# Side-chain changes in a minibinder for a universal stress protein

The target is a nucleotide-binding universal stress protein of the UspA family, from Roseobacteraceae. Its binding site runs from I40 through a loop containing V43, P44, Y46 and F49, then along a helical stretch from S54 to R66. P11 and D12 contribute from another loop.

Target sequence: MYKKILIALAPDQMDAAAELKAAARALADEGASILALSVIEIVPSYIEFQVPSSIYEMPREDVERRLEEALSDSPDILRRVEVGNPAATIRHVQETEGCDVVVLRSHSPALKDWVLGTTAGRVVRDVNCSIHVLR

Starting binder, 83 residues: QKKYKFSEEELEEILDFLEKFLEKNPHYNNYLVRFLMRKVEEAKETQNISEKLKKRITEIYEFYKKVAEKQEEEEERERYLNQ

Modelled complex:
């Protein structure tokens, strides 16, 4: 069983929140902490111009609201929203928060056929803790 | 309070641009562009959006237009160099 669980929940996968939460609860030791992280993927940009950070302000507020709604029955689960590269951000948060397991869902072909398995594959390669993947 | 209206033509122009942009650039199909498309579709249905929301829609749309313009410049340069 685990003591510090990181749920990685993409902004467009809030429908998976119940399943990921149930998996995290099943993996949790008594007194474990659970952190839910949603990462807004930073857009690719040209080197010649900077992406204004303001373009993420309302999207961040939207993801925060949706994450709060998805976890409204679980006030004990900590919420965090970041903007960045998803796999790198998940690795960074796992390391800095000392999470001993990452719980995430593999990509759904119906929702992101062109990005099948990319984030999950990179997370598996890069994190230094256990990983629990839901299908 | 002041409320901005996009014309239906303006909103349709944004959606048409984004559709074509994503066909050429599938790696940009992430939450930000989907957020933009969703807000434009909502604006079409309500035909009433706040000044703040109109400003943000415009800001995000202009970012994607800049990306497309830069890509066209690079493609034109490459076509010239390959003649």
């Amino acid at each position: 069983m685990y003591k510090k669980i990181l749920i990685a929940l993409a902004p467009d996968q809030m429908d998976a929140a119940a399943e990921l939460k149930a998996a995290a609860r099943a993996l949790a030791d008594e007194g474990a902490s659970i952190l839910a992280l949603s990462v807004i993927e930073i857009v690719p940009s040209y080197i010649e111009f900077q992406v204004p950070s303001s373009i993420y302000e309302m999207p961040r507020e939207d993801v925060e609201r949706r994450l709060e709604e998805a976890l409204s029955d679980s006030p004990d689960i900590l919420r965090r929203v970041e903007v960045g590269n998803p796999a790198a951000t998940i690795r960074h948060v796992q390391e800095t928060e000392g999470c001993d397991v990452v719980v995430l869902r593999s990509h759904s072909p119906a929702l992101k056929d062109w990005v099948l398995g990319t984030t999950a594959g990179r997370v598996v390669r890069d994190v230094n803790c256990s990983i629990h993947v839901l299908r | 309070q002041k409320k901005y209206k996009f014309s239906e033509e303006e909103l349709e122009e944004i959606l048409d641009f984004l559709e074509k942009f994503l066909e050429k650039n599938p790696h940009y199909n992430n939450y930000l562009v989907r957020f933009l498309m969703r807000k434009v579709e909502e604006a079409k249905e309500t035909q009433n959006i706040s000044e703040k929301l109109k400003k943000r829609i415009t800001e995000i749309y202009e970012f994607y237009k800049k990306v497309a313009e830069k890509q066209e410049e690079e493609e034109e340069r490459e076509r010239y160099l390959n003649q």

The binder meets this site with its second and third helices and the loop just before helix 2. All structures and binding outcomes here come from computation, and none has been measured. Each variant is built from and compared with the best design so far, called the reference.

1. What do Y28V and L32R do to the binder? The pair is computed to be strongly unfavorable. In the reference, binder Y28 rests on target P44 and hydrogen-bonds to its backbone, while L32 on helix 2 sits among target V43, I55, Y56 and P59. The variant has no reliable pose. A charge in that greasy patch is a plausible cause, though valine also gives up the tyrosine's reach.

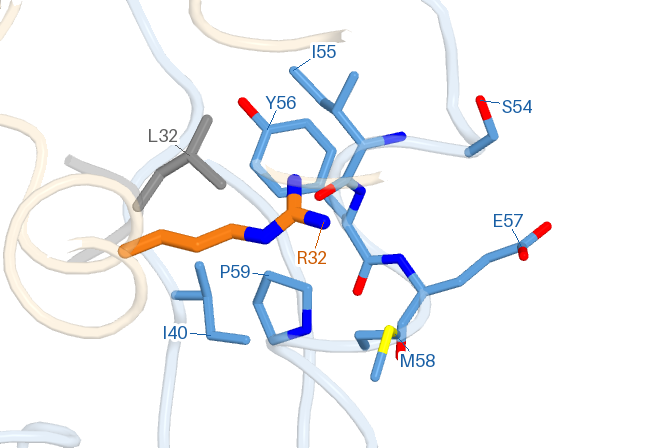
L32R, with the variant laid onto the earlier pose near target I55, Y56 and P59; the old side chain is gray, the new one orange and target residues blue. The close-ups each come from a single predicted structure, whose polar contacts are dashed; the discussion ignores those that don't recur across predictions.

2. How does the binder respond to N30T with F35Q? This variant is computed to be highly unfavorable, and its placement is uncertain. Binder N30, in the loop, normally touches target E41, and F35 on helix 2 covers target M58, P59 and D62. Polar glutamine is probably a poor substitute for a ring against methionine and proline, but its effect cannot be separated from the threonine's.

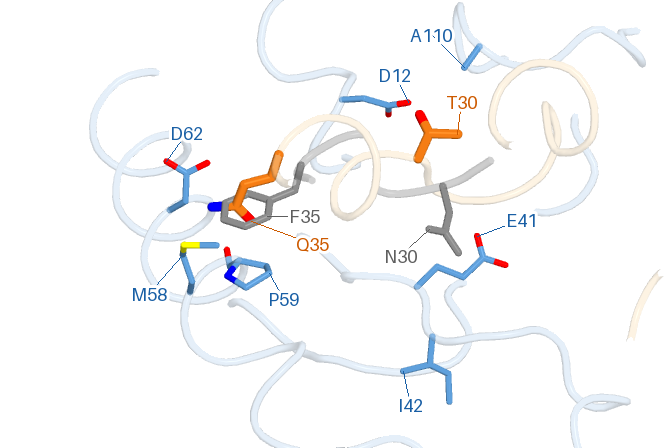
F35Q and N30T, shown with target E41, M58, P59 and D62.

3. What comes of N29L and V67F? Together they are computed to be very unfavorable. Binder loop position 29 has no steady contact before or after. On helix 3, V67 lies against target Y46 and F49, whereas phenylalanine keeps Y46 and trades F49 for V43 and P44. Binder H27 and L32 lose packing at P44 and V43 respectively, and Y28 loses its backbone hydrogen bond, so the ring may be crowding its neighbors out.

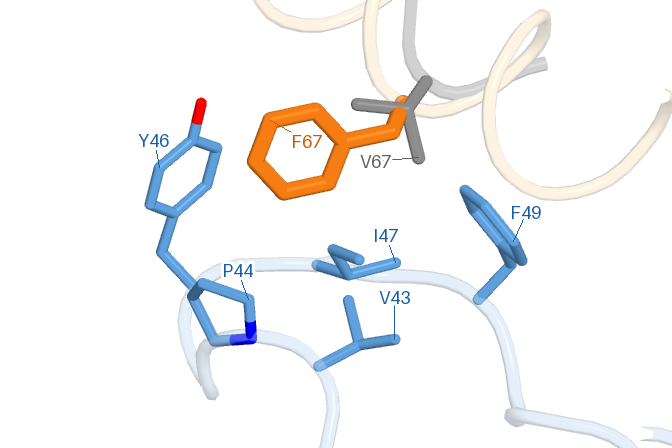
V67F beside target V43, P44, Y46 and F49.

4. Where do N29Y and F63L take the design? They are computed to be unfavorable. The new tyrosine reaches target L111 and K112, but on helix 3, leucine keeps only V43 and V51 of the target residues that F63 covered, giving up F49 and I55. Binder Y28 swaps its bond to the target P44 backbone for one to Y46. The added contacts apparently do not repay these losses.

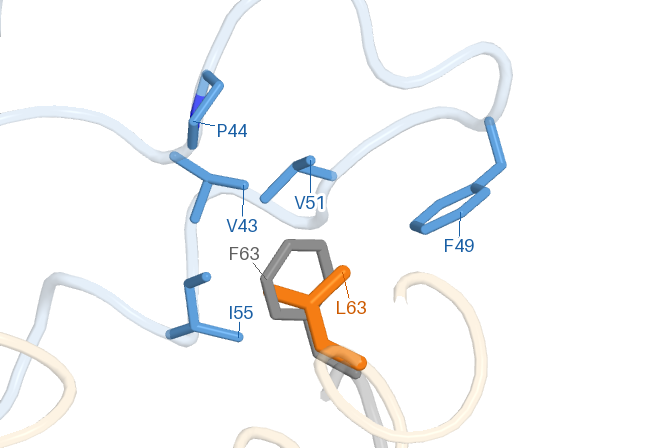
F63L among target V43, F49, V51 and I55.

5. What is the effect of R38I with Y64Q? This combination is computed to be unfavorable. Binder R38, on helix 2, forms a salt bridge with target D62 while sitting near the like charge of target R66, and Y64 on helix 3 grazes target V43. Neither replacement holds a steady contact. The binder shifts, bringing its Y4 and F6 onto target M58. Any relief from repulsion seems outweighed by the lost interactions.

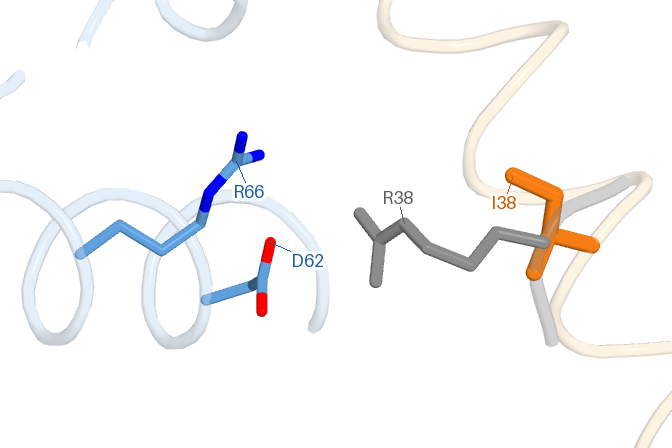
R38I with target D62 and R66.

6. How do N30Q and Y31F fare? They are computed to be strongly unfavorable. Binder Y31, on helix 2, packs against target P11, I40, P59 and V63 and hydrogen-bonds to D62. Phenylalanine lacks the hydroxyl for that bond and also loses I40. Binder Q30 leaves target E41, which binder N29 picks up, and the loop's hold on target P44 weakens. Either replacement could be responsible.

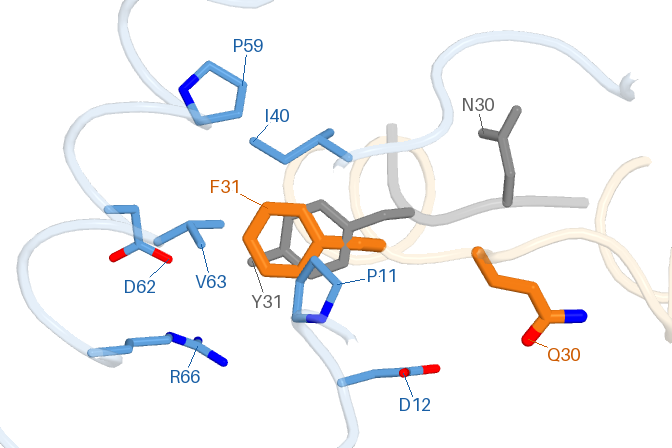
Y31F and N30Q near target P11, I40, P59, D62 and V63.

7. What about N29Y paired with N30K? The result is computed to be highly unfavorable, with no dependable pose. Of these binder loop residues, only N30 has a steady contact in the reference, at target E41. Lysine might seem a natural partner for that glutamate, and the contacts do not explain the outcome.

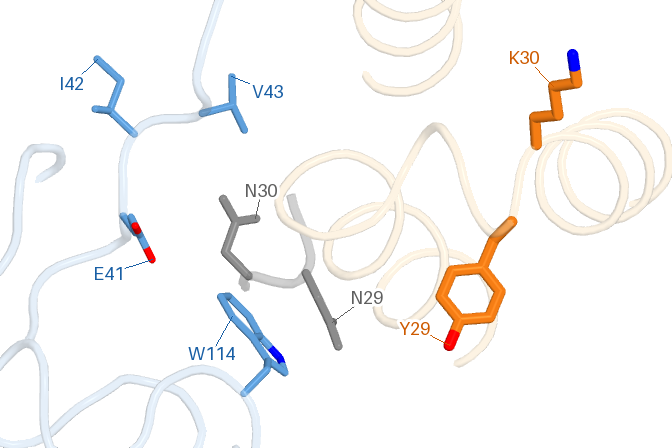
N29Y and N30K, with the variant laid onto the earlier pose beside target E41, I42, V43 and W114.

8. What follows from P26L and Y31P? These replacements are computed to be very unfavorable, and the binder has no convincing placement. Its loop residue P26 has no steady target contact to lose, although proline may help shape the loop. At position 31, proline removes both the ring that lies on target P11 and V63 and the hydroxyl that meets D62. It also restricts the backbone, which could disturb helix 2.

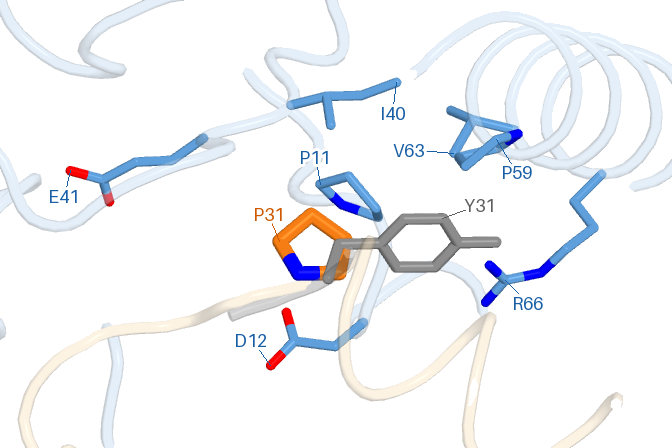
Y31P with target P11, I40, P59 and V63.

9. How does Y28I combine with V67W? The variant is computed to be unfavorable. Isoleucine makes no steady contact where binder Y28 held target P44. Tryptophan moves from valine's partners, target Y46 and F49, to V43, P44 and I47, and binder L32 loses target V43. The resemblance to V67F suggests that large rings compete for occupied space here, although neither appears alone.

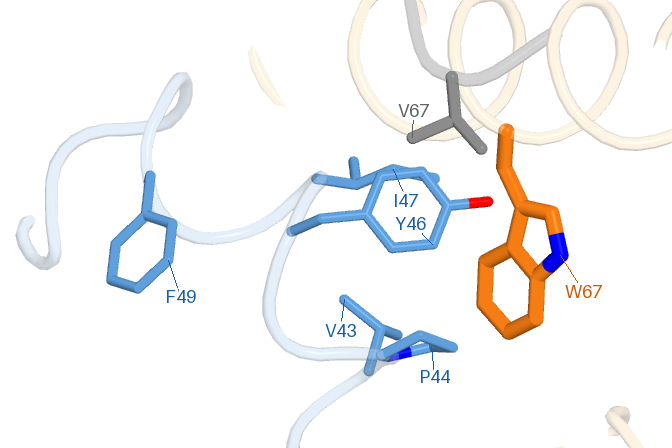
V67W beside target V43, P44, Y46, I47 and F49.

10. And Y28I together with N30R? This pair is computed to be roughly neutral, so the reference stays. Binder I28 only brushes target P44, and R30 leaves target E41 for L111. Meanwhile, binder N29 gains hydrogen bonds to the backbone of target E41 and I42 and packs against V43. The loop appears to have another way to engage, which may offset the missing tyrosine.

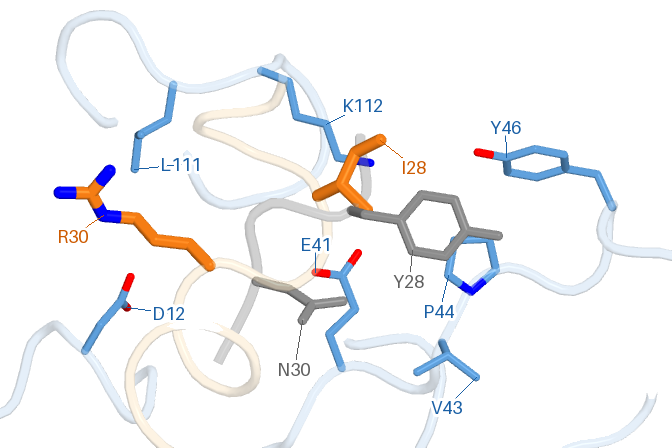
N30R and Y28I near target E41, V43, P44 and L111.

11. What do Y31V and E74I bring? They are computed to be strongly unfavorable, leaving the pose in doubt. Valine is much shorter than binder Y31 and is unlikely to span target P11, I40, P59 and V63, nor can its side chain hydrogen-bond to D62. The second replacement alters a helix 3 residue that touches target Y46, so the blame may be shared.

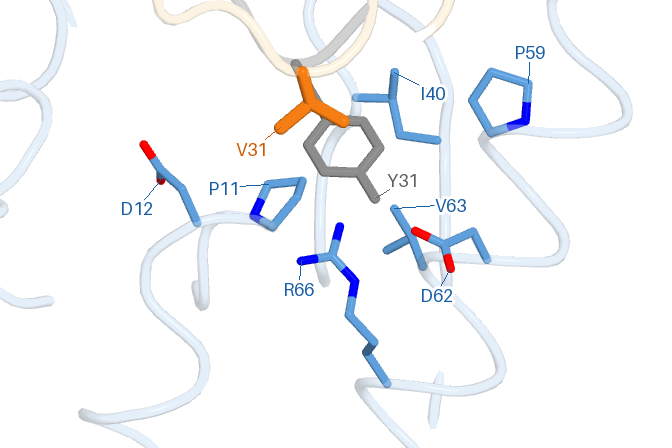
Y31V with target P11, I40, P59, D62 and V63.

12. What happens with E51Q and Q71R, both on helix 3? The pair is computed to be favorable, and this variant becomes the reference. Binder position 51 has no steady target contact either way, and arginine packs on target Y46 as Q71 did. Binder E74 gains a hydrogen bond to that tyrosine, while H27 lets go of target P44. The new bond or the binder's more positive charge could help, but the contacts offer no firm explanation.

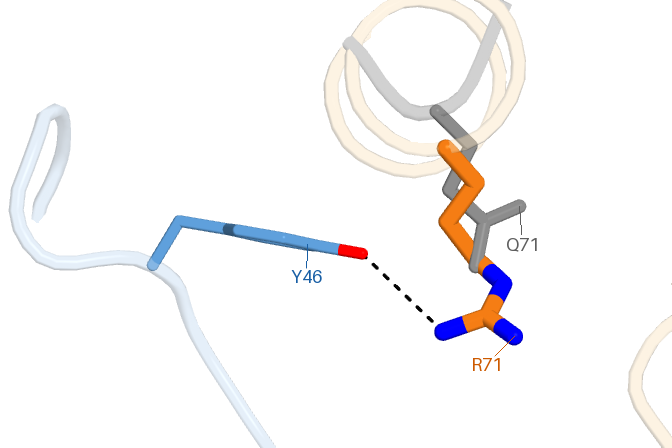
Q71R next to target Y46.

13. What is the result of L36Y with R71Q? It is computed to be favorable, and both replacements are carried forward. Binder L36, on helix 2, had no steady target contact, but tyrosine packs against target I55 and P59 and hydrogen-bonds to the I55 backbone. Binder R56 also gains a backbone bond, to target S54, while E59 loses its bond to that serine. Position 71 returns to its starting glutamine and still touches target Y46. The tyrosine is the likelier source of the gain, since it offers both a nonpolar face and a hydrogen-bonding tip.

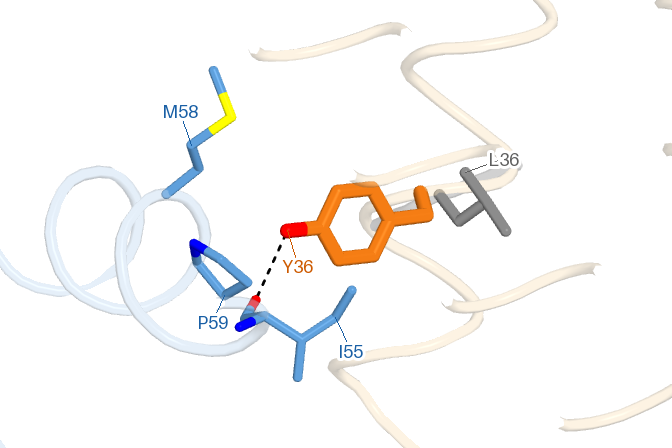
L36Y with target I55, M58 and P59.

14. How does Y31F do alongside R56L? The variant is computed to be about neutral and is not kept. Binder F31 retains target P11, I40 and V63 but loses P59 and the bond to D62. On helix 3, leucine gives up arginine's salt bridge to target E57 and its bond to the S54 backbone, while keeping the S54 and I55 packing and adding M58. Nonpolar contact may compensate, and the binder's Y31 hydroxyl appears dispensable in this setting.

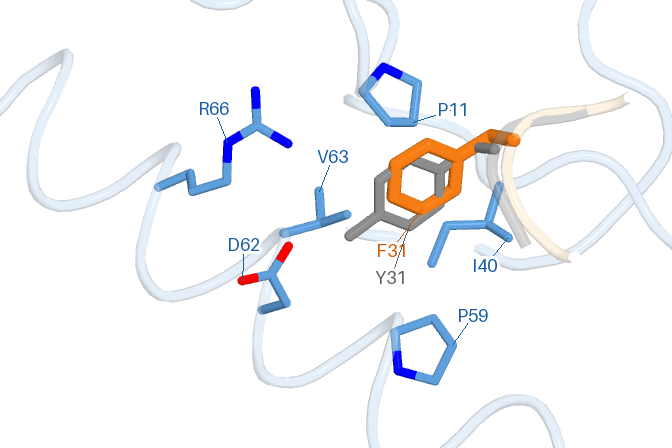
Y31F among target P11, I40, P59, D62 and V63.

15. What do F35L and F63L do together? They are computed to be highly unfavorable. Binder L35 keeps target P59 but loses M58 and D62. L63 holds no steady contact where the ring covered target V43, F49, Q50 and V51. The pose shifts, with binder F6 and F17 moving onto the target and Y28 leaving target P44. Leucine is still hydrophobic, so size and shape probably matter at one or both positions.

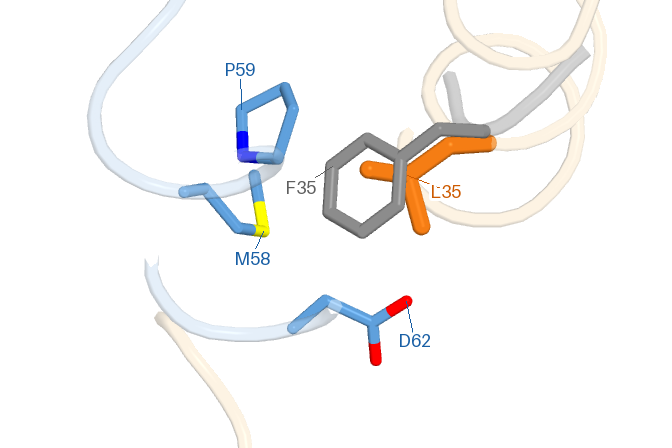
F35L beside target M58, P59 and D62.

16. What about R56V with F63L? This pairing is computed to be very unfavorable. Binder V56 touches only target I55, without arginine's links to S54 and E57, and L63 touches only target V43. Binder I60 also loses target I55. F63L has now accompanied a setback with three different partners, which suggests that the ring matters without isolating its contribution.

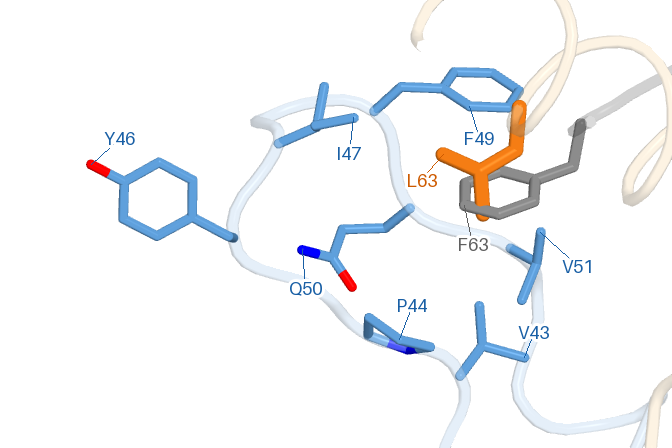
F63L with target V43, F49, Q50 and V51.

17. Where do R56E and K70L lead? The outcome is computed to be strongly unfavorable. Binder R56 had paired with target E57, and K70, further along helix 3, had lain against target Y46 and F49. Neither replacement keeps a steady contact, and the binder moves to a different pose. Since leucine at 56 was tolerated in variant 14, repulsion from target E57 is a more plausible cause than the missing salt bridge alone. Losing lysine's long chain may contribute too.

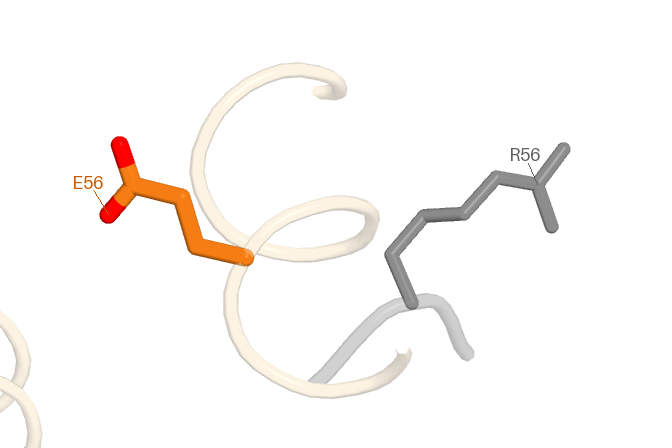
R56E, with the old binder laid onto the new pose and no target residue close enough to be drawn.

18. How do Y31H and I60E affect the complex? They are computed to be highly unfavorable. Binder H31 keeps target P11 and V63 but loses I40, P59 and the bond to D62. On helix 3, glutamate gives up isoleucine's packing against target I55, and the pose shifts. Both replacements put more polar groups against nonpolar surface, which probably works against them.

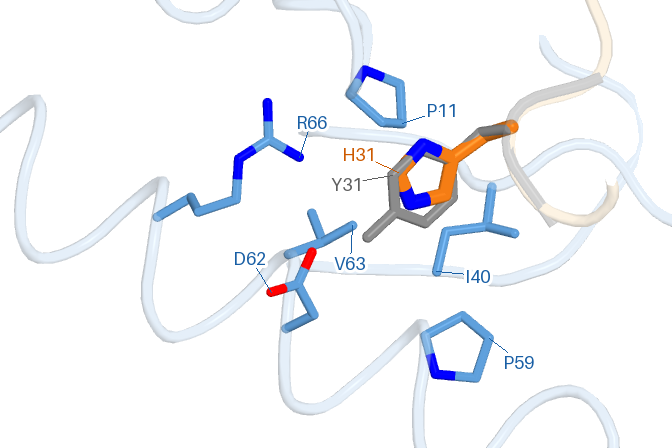
Y31H near target P11, I40, P59, D62 and V63.

19. What do L32V and E59Q change? The pair is computed to be favorable and becomes the reference. Binder V32 keeps target V43 and Y56 but releases I55 and P59, which binder Y36 also covers. On helix 3, Q59 skims target P52, S54 and I55 just as glutamate did. Binder Y28 gains a hydrogen bond to the target S45 backbone, while Y31 loses target I40. A smaller residue near Y36 may fit better, or removing a negative charge may help against this acidic stretch of the target.

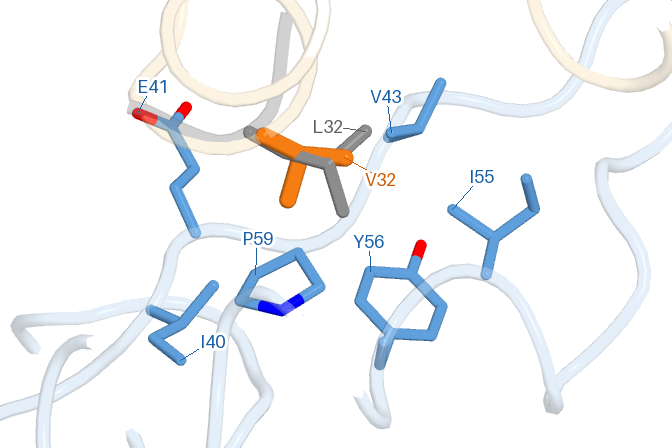
L32V among target V43, I55, Y56 and P59.

Variant 19 is the best design overall. It carries L32V, L36Y, E51Q and E59Q, is computed to be far more favorable than the starting binder, and has a confidently predicted interface.

Final binder: QKKYKFSEEELEEILDFLEKFLEKNPHYNNYVVRFYMRKVEEAKETQNISQKLKKRITQIYEFYKKVAEKQEEEEERERYLNQ

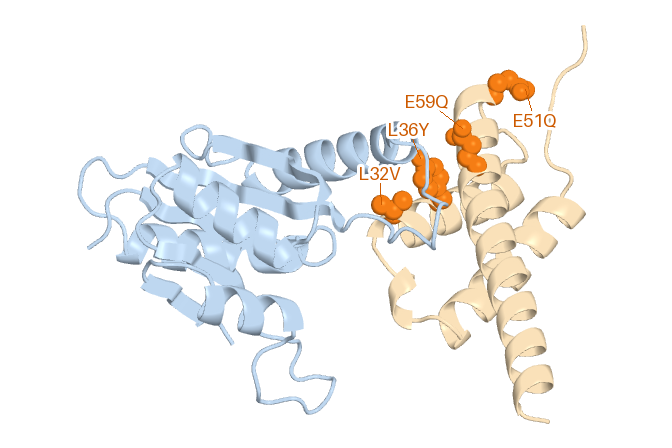
The whole final complex, with the target pale blue, the binder pale orange and side chains that differ from the start as orange spheres.

What does this target want from a binder? Because every replacement came in a pair, the lessons for single positions are inferences. The predictions favor aromatic side chains on binder helix 2: tyrosine or possibly phenylalanine at 31 against target P11 and V63, phenylalanine at 35 over target M58 and P59, and tyrosine at 36 reaching the target I55 backbone. A modest hydrophobic residue at binder position 32 suits target V43 and Y56. Binder R34 and R38 supply salt bridges to target D12 and D62, and Y28 holds the target loop around P44, though that binder loop tolerates at least one other arrangement.

On helix 3, the predictions favor keeping binder I60 against target I55, F63 across target V43, F49 and V51, and a compact V67 with the long K70 beside target Y46. Binder position 56 accepts arginine or, in one pairing, leucine, and the best design has neutral glutamine at 51 and 59. The modelled outcomes argue against small or more polar residues in place of the binder's rings at 31, 35 and 63, bulky rings at 67, a charge at 32 or 60, and an acid at 56 facing target E57.